The target is bacterial ATP synthase subunit delta, or a portion of it: MGKEQITNVYAQALFEAAREAGTLDATGADLSAFAEAMKESPELTGAMHNPIIDSRTKKAVVTELTAGADRIFINGLDVLIDKLHADLITDINDRFQDLVRQEKGLMEVEVTTAIELQDETREKIRERIEQATHKKVEMKETVRKDIIGGLVLRFEDVIVDGSLKAQLEQLRVRLTQANLGSEDSFETAS

The starting design is a 63-residue minibinder: MSVEDMTDEEKFEEGKRLIKKEDLSLKDRVELMKKFREDPDSEEGKLFNFFISKMAEFYNERR

Modelled complex:
């Protein structure tokens, strides 16, 4: 069974157990937090991925970090360690969160900005996307200081690029084409 | 007591205590870990880094 298939099987099983227990939000939050801990800690990731470290030791390490966490999450993590799939935890988290979004009818929107979004701007973006798509929106923000102003939105297969860098490129193309009629409405959209 | 005066066992137990104190959620515990990594030269940062780097070794030996 391939890595993707194993990921899907475990994510689906964890999702169904959490839904049945009524703990989707708690299980999802803890799974996401633990995946983040692994990303932030090469030591933890190394401990989980190292085949020489036995399952009992891996569980002992995890127990210290997951004290008080959601029961469905803890049980799922223990099974993954026992089955030697601890290296799939991040992928399983990604799939689990997709399943939760599907259950809730949510759309994930990736937002890349030069500086951190203010709350007012964040809510305006959310509202506009929700009105256009008739779905609730869950924002995922990344700050990249190398974009020249503006923002980049990515949802589903659509990319809306409002960065100043992209706007300057659009202007360059128009100047190269010369003598085109004016359609100012396209240039004022961000 | 400065971190340099502590035994390895004392550093390990104190680093463990830093992340397990009170009733922190897992998310809050992860945010605390990030905080310690942003200030690695602090005494808390040193203790945390010792704990996280030595966990597998210490738990294997303490069994």
């Amino acid at each position: 069974m391939g890595k993707e298939q194993i990921t899907n099987v475990y994510a689906q099983a964890l999702f169904e157990a959490a839904r049945e227990a009524g703990t989707l939000d708690a299980t999802g939050a803890d799974l996401s937090a633990f995946a983040e801990a692994m990303k932030e800690s090469p030591e933890l990731t190394g401990a989980m991925h190292n085949p020489i470290i036995d399952s009992r030791t891996k569980k002992a390490v995890v127990t210290e970090l997951t004290a008080g966490a959601d029961r469905i999450f803890i049980n799922g993590l223990d099974v993954l360690i026992d089955k030697l799939h601890a290296d799939l935890i991040t992928d399983i988290n990604d799939r689990f969160q997709d399943l939760v979004r599907q259950e809730k009818g949510l759309m994930e929107v990736e937002v890349t900005t030069a500086i951190e979004l203010q709350d007012e701007t964040r809510e305006k973006i959310r509202e506009r996307i929700e009105q256009a798509t008739h779905k609730k929106v869950e924002m995922k923000e990344t700050v990249r200081k190398d974009i020249i102003g503006g923002l980049v939105l990515r949802f589903e297969d659509v990319i809306v690029d409002g960065s100043l860098k992209a706007q300057l490129e659009q202007l360059r193309v128009r100047l190269t084409q010369a003598n085109l009629g004016s359609e100012d409405s396209f240039e004022t959209a961000s | 007591m400065s971190v340099e005066d502590m035994t390895d066992e004392e550093k390990f137990e104190e680093g463990k205590r830093l992340i397990k104190k009170e009733d922190l959620s897992l998310k809050d515990r992860v945010e605390l870990m990030k905080k310690f990594r942003e200030d690695p030269d602090s005494e808390e940062g040193k203790l945390f880094n010792f704990f996280i780097s030595k966990m597998a070794e210490f738990y294997n030996e303490r069994r």

The site on the target is mostly helical. It combines nonpolar residues, including A33, F34, A37, L44, A47, I53, V61, L65 and F73, with the acidic D30, E36, E40, E43, D54 and E64 and the basic R56. All structures and binding effects here are computed, not measured. Each trial edits the incumbent, meaning the best binder so far, and is compared with it.

Binder R37, in helix 2, forms a salt bridge with target E43 and hydrogen-bonds to the backbone of target E40. Binder A56, in helix 3, grazes target I53, T57 and V61. Does R37N+A56G compromise predicted binding relative to the starting design?

Yes, it does, and the edits are dropped. The variant cannot be placed reliably on the target. Asparagine lacks arginine's reach and charge, and glycine tends to loosen a helix, so either edit could be responsible.

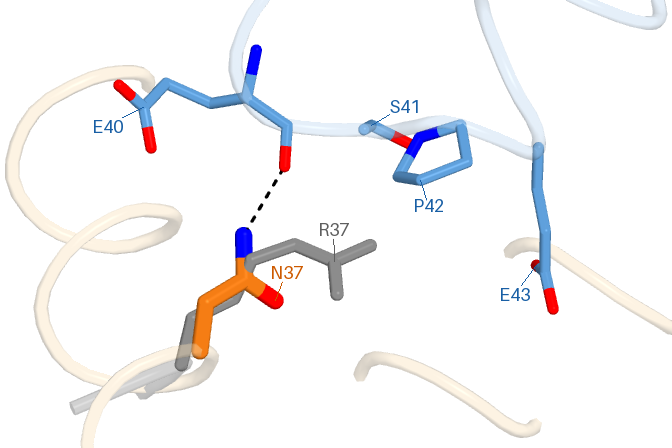
R37N is shown near target E40, S41, P42 and E43, with the old side chain gray, the new one orange and target residues blue. In every panel, a dashed line is a polar contact in that particular model; the description keeps to bonds found in a majority of the models.

Binder E4, in a loop, and E14, in helix 1, have no lasting contact with the target. Can you tell whether E4A+E14R damages the interface?

Predicted binding holds about level, and the incumbent stays. Neither new residue engages the target, which probably explains why the change in charge matters so little.

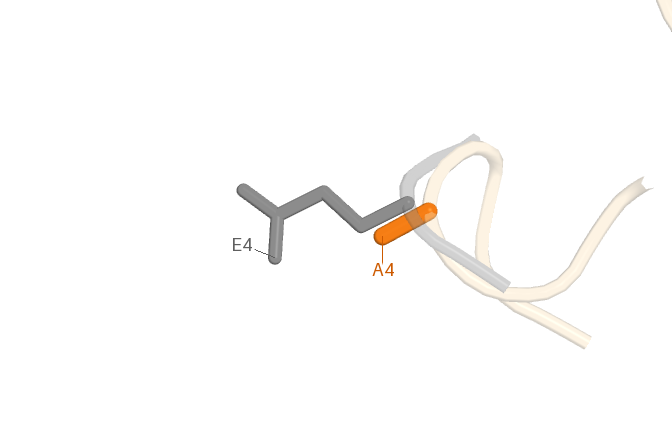
E4A is shown with no target residue close enough to draw.

Binder K34, in helix 2, lies against target E36 and E40, forming a salt bridge with E36. The binder's terminal R63 rests on target R56 despite their like charges. Is binding gained or reduced with K34L+R63K?

It is predicted to be sharply reduced, so neither edit is kept. No dependable bound structure emerges. Since R63K preserves the charge, the likelier cause is leucine replacing a positive side chain beside target glutamates, though the pair leaves that unproven.

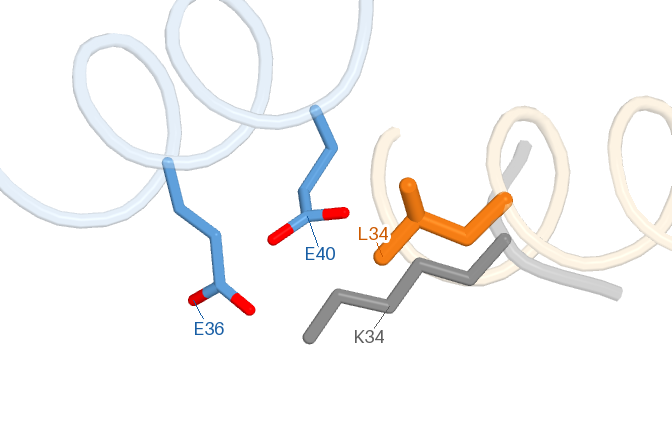
K34L is shown beside target E36 and E40.

Binder L26, in helix 2, nestles among target D30, A33, F34, T66 and F73. If we make L26A, do we lose affinity?

Yes, predicted affinity falls steeply, and leucine stays. The variant's position on the target is uncertain, but the loss belongs to this edit alone. Alanine is probably too small to fill a largely nonpolar pocket that anchors the helix.

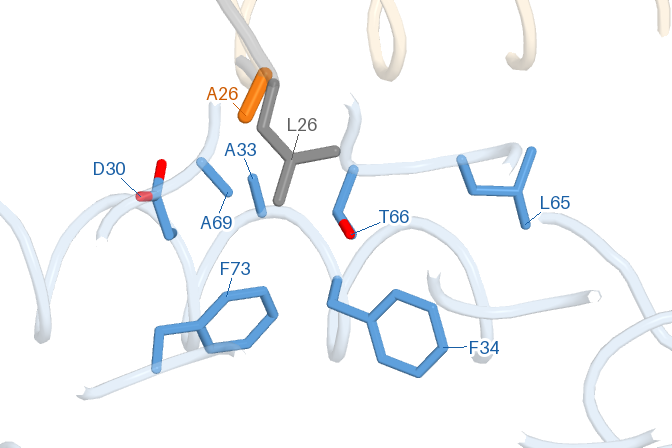
L26A is shown among target D30, A33, F34, T66 and F73.

Binder K20, in helix 1, lies against target E64 and forms a salt bridge with it. Binder R29, in helix 2, touches target L65 and hydrogen-bonds to the target backbone at L65 and A67. Does K20R+R29F compromise binding relative to the incumbent?

Yes, modelled binding weakens, and the pair is discarded. R20 keeps the salt bridge, while F29 touches target L65 without the hydrogen bonds. Binder M33 picks up target A37, E40 and S41, but binder R37 loses its salt bridge to target E43, and other packing slips. The ring's inability to bond to the backbone is a plausible cause, although K20R may contribute.

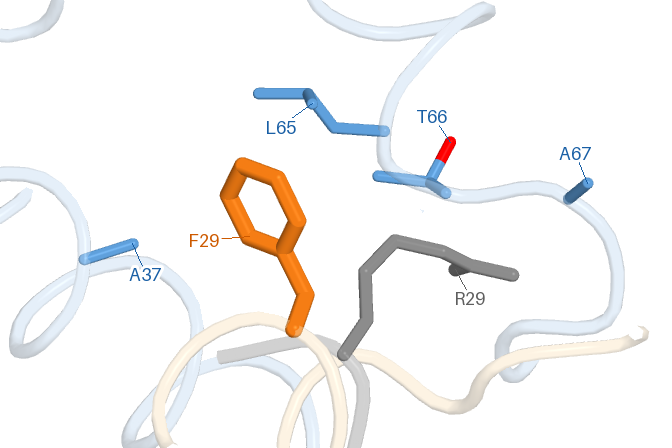
R29F is shown with target A37, L65, T66 and A67.

In binder helix 3, I52 sits against target E43, which neighboring binder S53 only brushes. Would you expect I52M+S53T to damage the interface?

No, it is predicted to benefit binding, and both edits enter the incumbent. M52 and T53 meet target E43 much as their predecessors do, so the contacts do not explain the gain or show which edit supplies it.

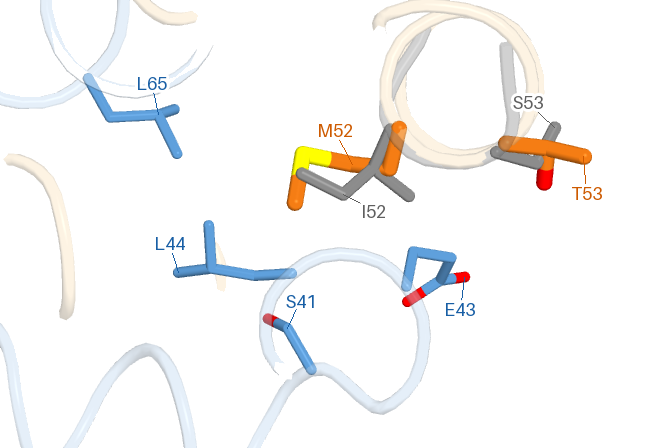
I52M+S53T is shown with target S41, E43, L44 and L65.

Binder V30, in helix 2, contacts target A33, E36 and A37, while binder M55, in helix 3, contacts target L44 and V61. Is binding gained or reduced with V30M+M55Y?

It is reduced in the prediction, and the incumbent stands. M30 meets target A37 and L65, and Y55 leaves target L44 to touch A47, I53 and T57 as well as V61. Despite some new packing elsewhere, binder R29 loses its hydrogen bond to target L65, and binder K34 its salt bridge to target E36. The larger side chains may push these partners out of alignment.

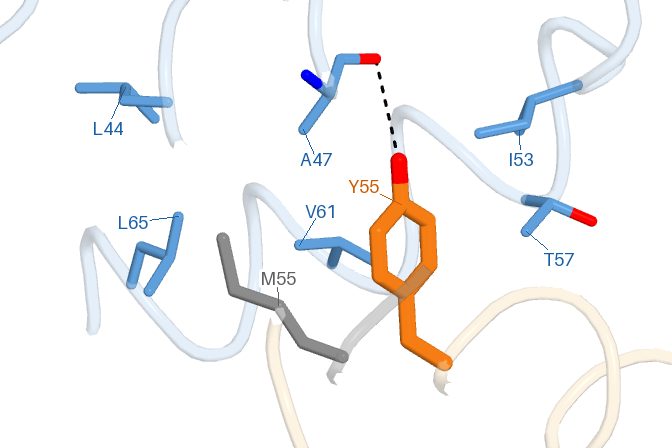
M55Y is shown among target L44, A47, I53, T57, V61 and L65.

Binder A56, in helix 3, only just reaches target I53, T57 and V61. If we make A56V, do we lose affinity?

No, we gain predicted affinity, and A56V is carried forward. Valine settles against target I53, while binder Y59 gains packing with target V61 and binder N60 a hydrogen bond to target T57. A slightly larger nonpolar side chain probably fills space that alanine leaves empty, which also fits the earlier loss in the pair containing glycine.

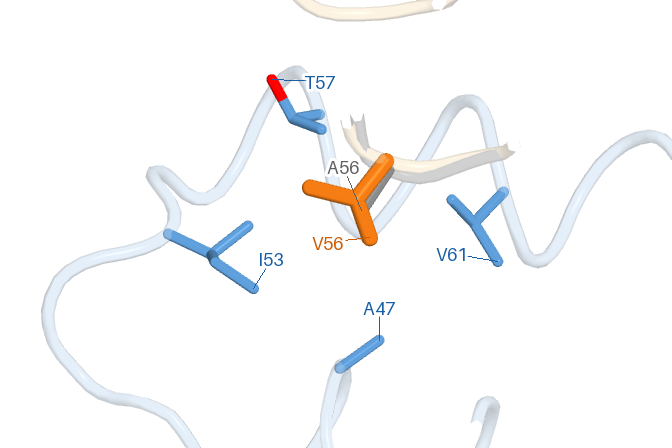
A56V is shown with target A47, I53, T57 and V61.

Binder I19, in helix 1, lightly touches target L65. Binder Y59, in helix 3, lies across target A60, V61 and E64 and hydrogen-bonds to that glutamate. Does I19V+Y59F compromise binding?

No, computed binding roughly matches that of the incumbent, which is retained. V19 remains a glancing contact, and F59 covers the same target residues without the hydrogen bond, though binder R29 and F51 lose some packing. The tyrosine hydroxyl appears to be dispensable.

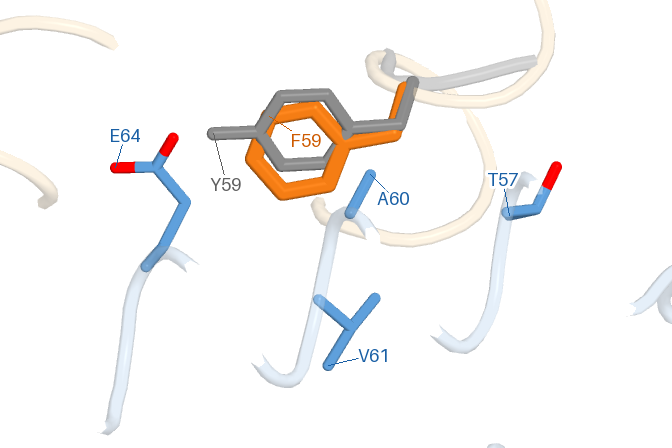
Y59F is shown with target T57, A60, V61 and E64.

Binder K20 and Y59 both hold target E64, by a salt bridge and a hydrogen bond respectively, and Y59 also covers target A60 and V61. Can you tell whether K20Y+Y59N damages the interface?

Binding is expected to suffer, and the edits are set aside. Y20 lies against target E64 and A67 but offers no charge, and N59 reaches only target A60. Binder L26 also loses touch with target T66. The missing salt bridge and the smaller surface at position 59 could each account for the decline.

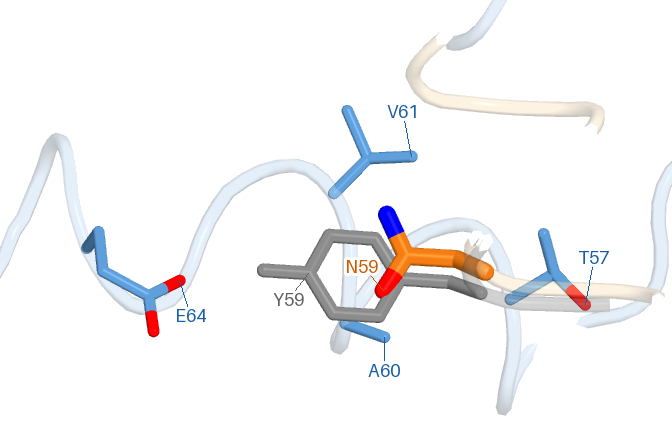
Y59N is shown with target T57, A60, V61 and E64.

Binder L26 occupies the pocket formed by target D30, A33, F34, T66 and F73, and binder K34 pairs with target E36 while touching E40. Is binding gained or reduced with L26E+K34I?

Predicted binding is greatly reduced, and the incumbent is unchanged. There is no trustworthy complex to inspect. Glutamate would put a negative charge into a mostly nonpolar pocket beside target D30, and isoleucine cannot form a salt bridge, so both edits are suspect.

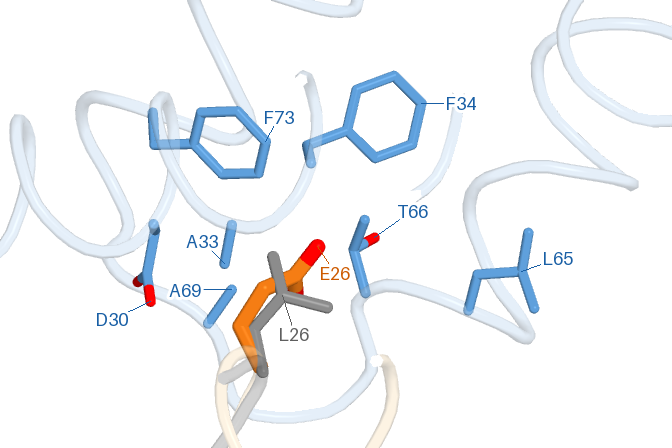
L26E is overlaid on the incumbent's pose, among target D30, A33, F34, T66 and F73.

Binder Y59 spans target A60, V61 and E64, with its hydrogen bond to E64. At the binder's tail, R63 now forms a salt bridge with target D54 but remains near the positive target R56. If we make Y59L+R63Q, do we lose affinity?

No, modelled affinity rises, and this variant becomes the incumbent. L59 covers the same patch without a hydrogen bond, and Q63 rests against target R56, giving up the salt bridge. Binder R29 and F51 lose some packing. Leucine may fit the patch well, and neutral glutamine may relieve repulsion, but their contributions cannot be separated.

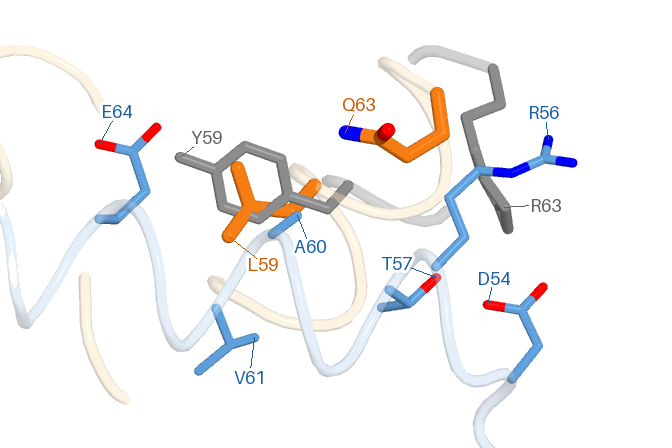
Y59L+R63Q is shown with target D54, R56, T57, A60, V61 and E64.

Binder D23 sits in a loop and makes no consistent contact with the target. Does D23G compromise binding relative to the incumbent?

No, predicted binding is about equal, and the edit is not adopted. G23 also stays clear of the target, and new packing between binder F51 and target L65 seems to make little difference.

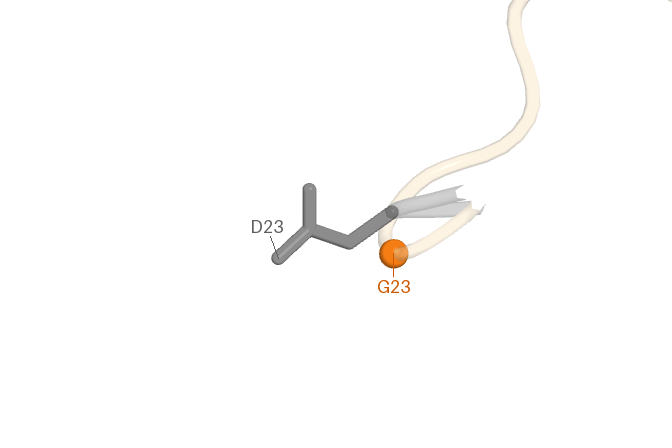
D23G is shown with no target residue in drawing range.

Binder V56, within helix 3, now contacts both A47 and I53 of the target. Would you expect V56P to damage the interface?

Yes, computed binding suffers badly, so valine remains. P56 touches target I53 but not A47. Binder M55 leaves target E43 and L44 for L65, and binder R37 gains a hydrogen bond to the backbone of target E40. Proline lacks the backbone hydrogen that a helix relies on, so it probably distorts helix 3 and displaces its neighbor.

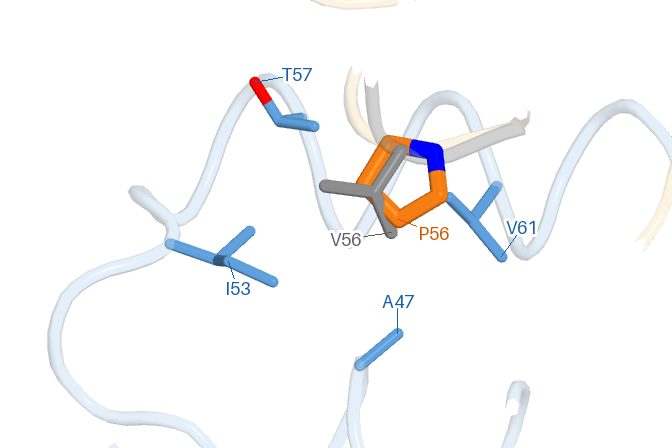
V56P is shown with target A47, I53, T57 and V61.

On the same helix, binder M55 lies against target E43, L44 and V61, and binder N60 hydrogen-bonds to target T57. Is binding gained or reduced with M55A+N60A?

The prediction is reduced binding, and both edits are dropped. A55 scarcely reaches target V61, the binder's new A60 touches target T57 without bonding to it, and binder V56 loses target A47. Lost nonpolar packing, the lost hydrogen bond or both may be to blame.

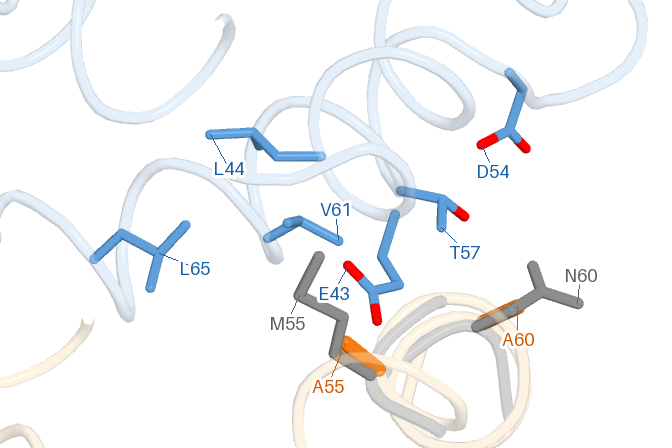
M55A+N60A is shown with target E43, L44, D54, T57, V61 and L65.

Binder S2 and D23 are loop residues without a stable partner on the target. If we make S2K+D23G, do we lose affinity?

No, predicted affinity is about the same, and the incumbent keeps its place. Neither replacement engages the target, the likely reason for the even result, although binder K16 gains a salt bridge to target E64.

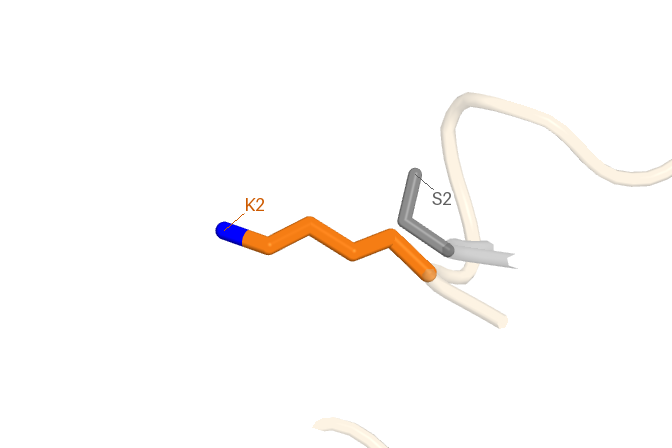
S2K is shown with no target residue near enough to include.

Binder L26 contacts target D30, A33, T66 and F73, and binder L59 contacts target A60, V61 and E64. Does L26S+L59F compromise binding relative to the incumbent?

Yes, predicted binding is weaker, and the pair is not kept. S26 hydrogen-bonds to target D30 but loses the rest of the pocket, and binder V30 loses target A37. F59 keeps leucine's partners, and phenylalanine is tolerated there in an earlier pair, so the emptied pocket is the likelier cause. The new hydrogen bond might explain why the loss is milder than with L26A, though the two trials start from different incumbents.

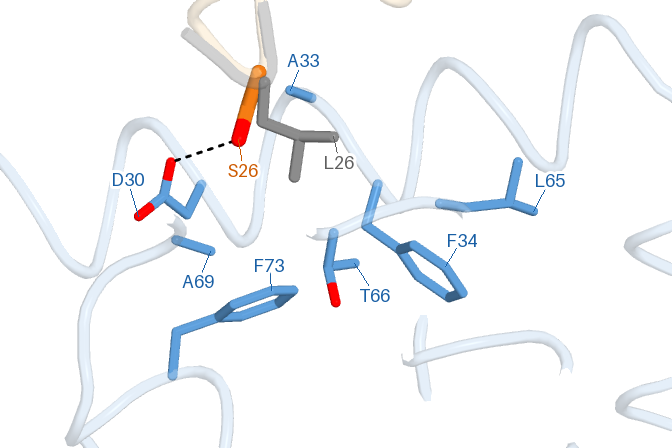
L26S is shown among target D30, A33, F34, T66 and F73.

The best design overall carries I52M+S53T+A56V+Y59L+R63Q and is predicted to bind far better than the start, with a confidently modelled interface: MSVEDMTDEEKFEEGKRLIKKEDLSLKDRVELMKKFREDPDSEEGKLFNFFMTKMVEFLNERQ

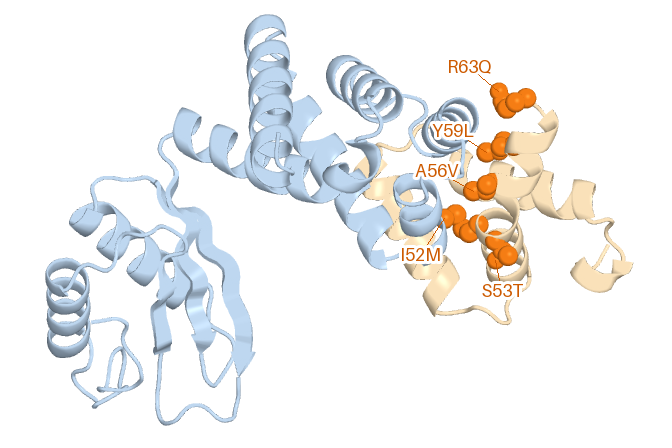
The final complex is shown with the target pale blue, the binder pale orange and side chains that differ from the start as orange spheres.

Against this target, the predictions favor well-fitted nonpolar side chains on binder helices 2 and 3. The clearest cases, each isolated by a single edit, are leucine at 26, in the pocket by target A33 and F73, and valine at 56, against target A47 and I53. Paired edits suggest methionine at 55 for target L44 and V61, valine at 30 for target A33 and A37, and leucine or an aromatic residue at 59 to span target A60, V61 and E64. Binder M52 and T53 are favored together, for reasons the contacts leave unclear.

Around this core, the predictions favor positive side chains facing the target's glutamates: binder K20 toward target E64, K34 toward target E36, and R37 toward target E43. They also favor keeping binder R29 for the target backbone and N60 for target T57, with neutral Q63 beside target R56, although all these preferences rest on paired edits. The changes tried at binder positions 2, 4, 14 and 23 matter little. The predictions argue against shrinking or charging position 26, putting proline at 56, making 55 tiny or bulky, and removing the positive charges that meet the target's acidic rim.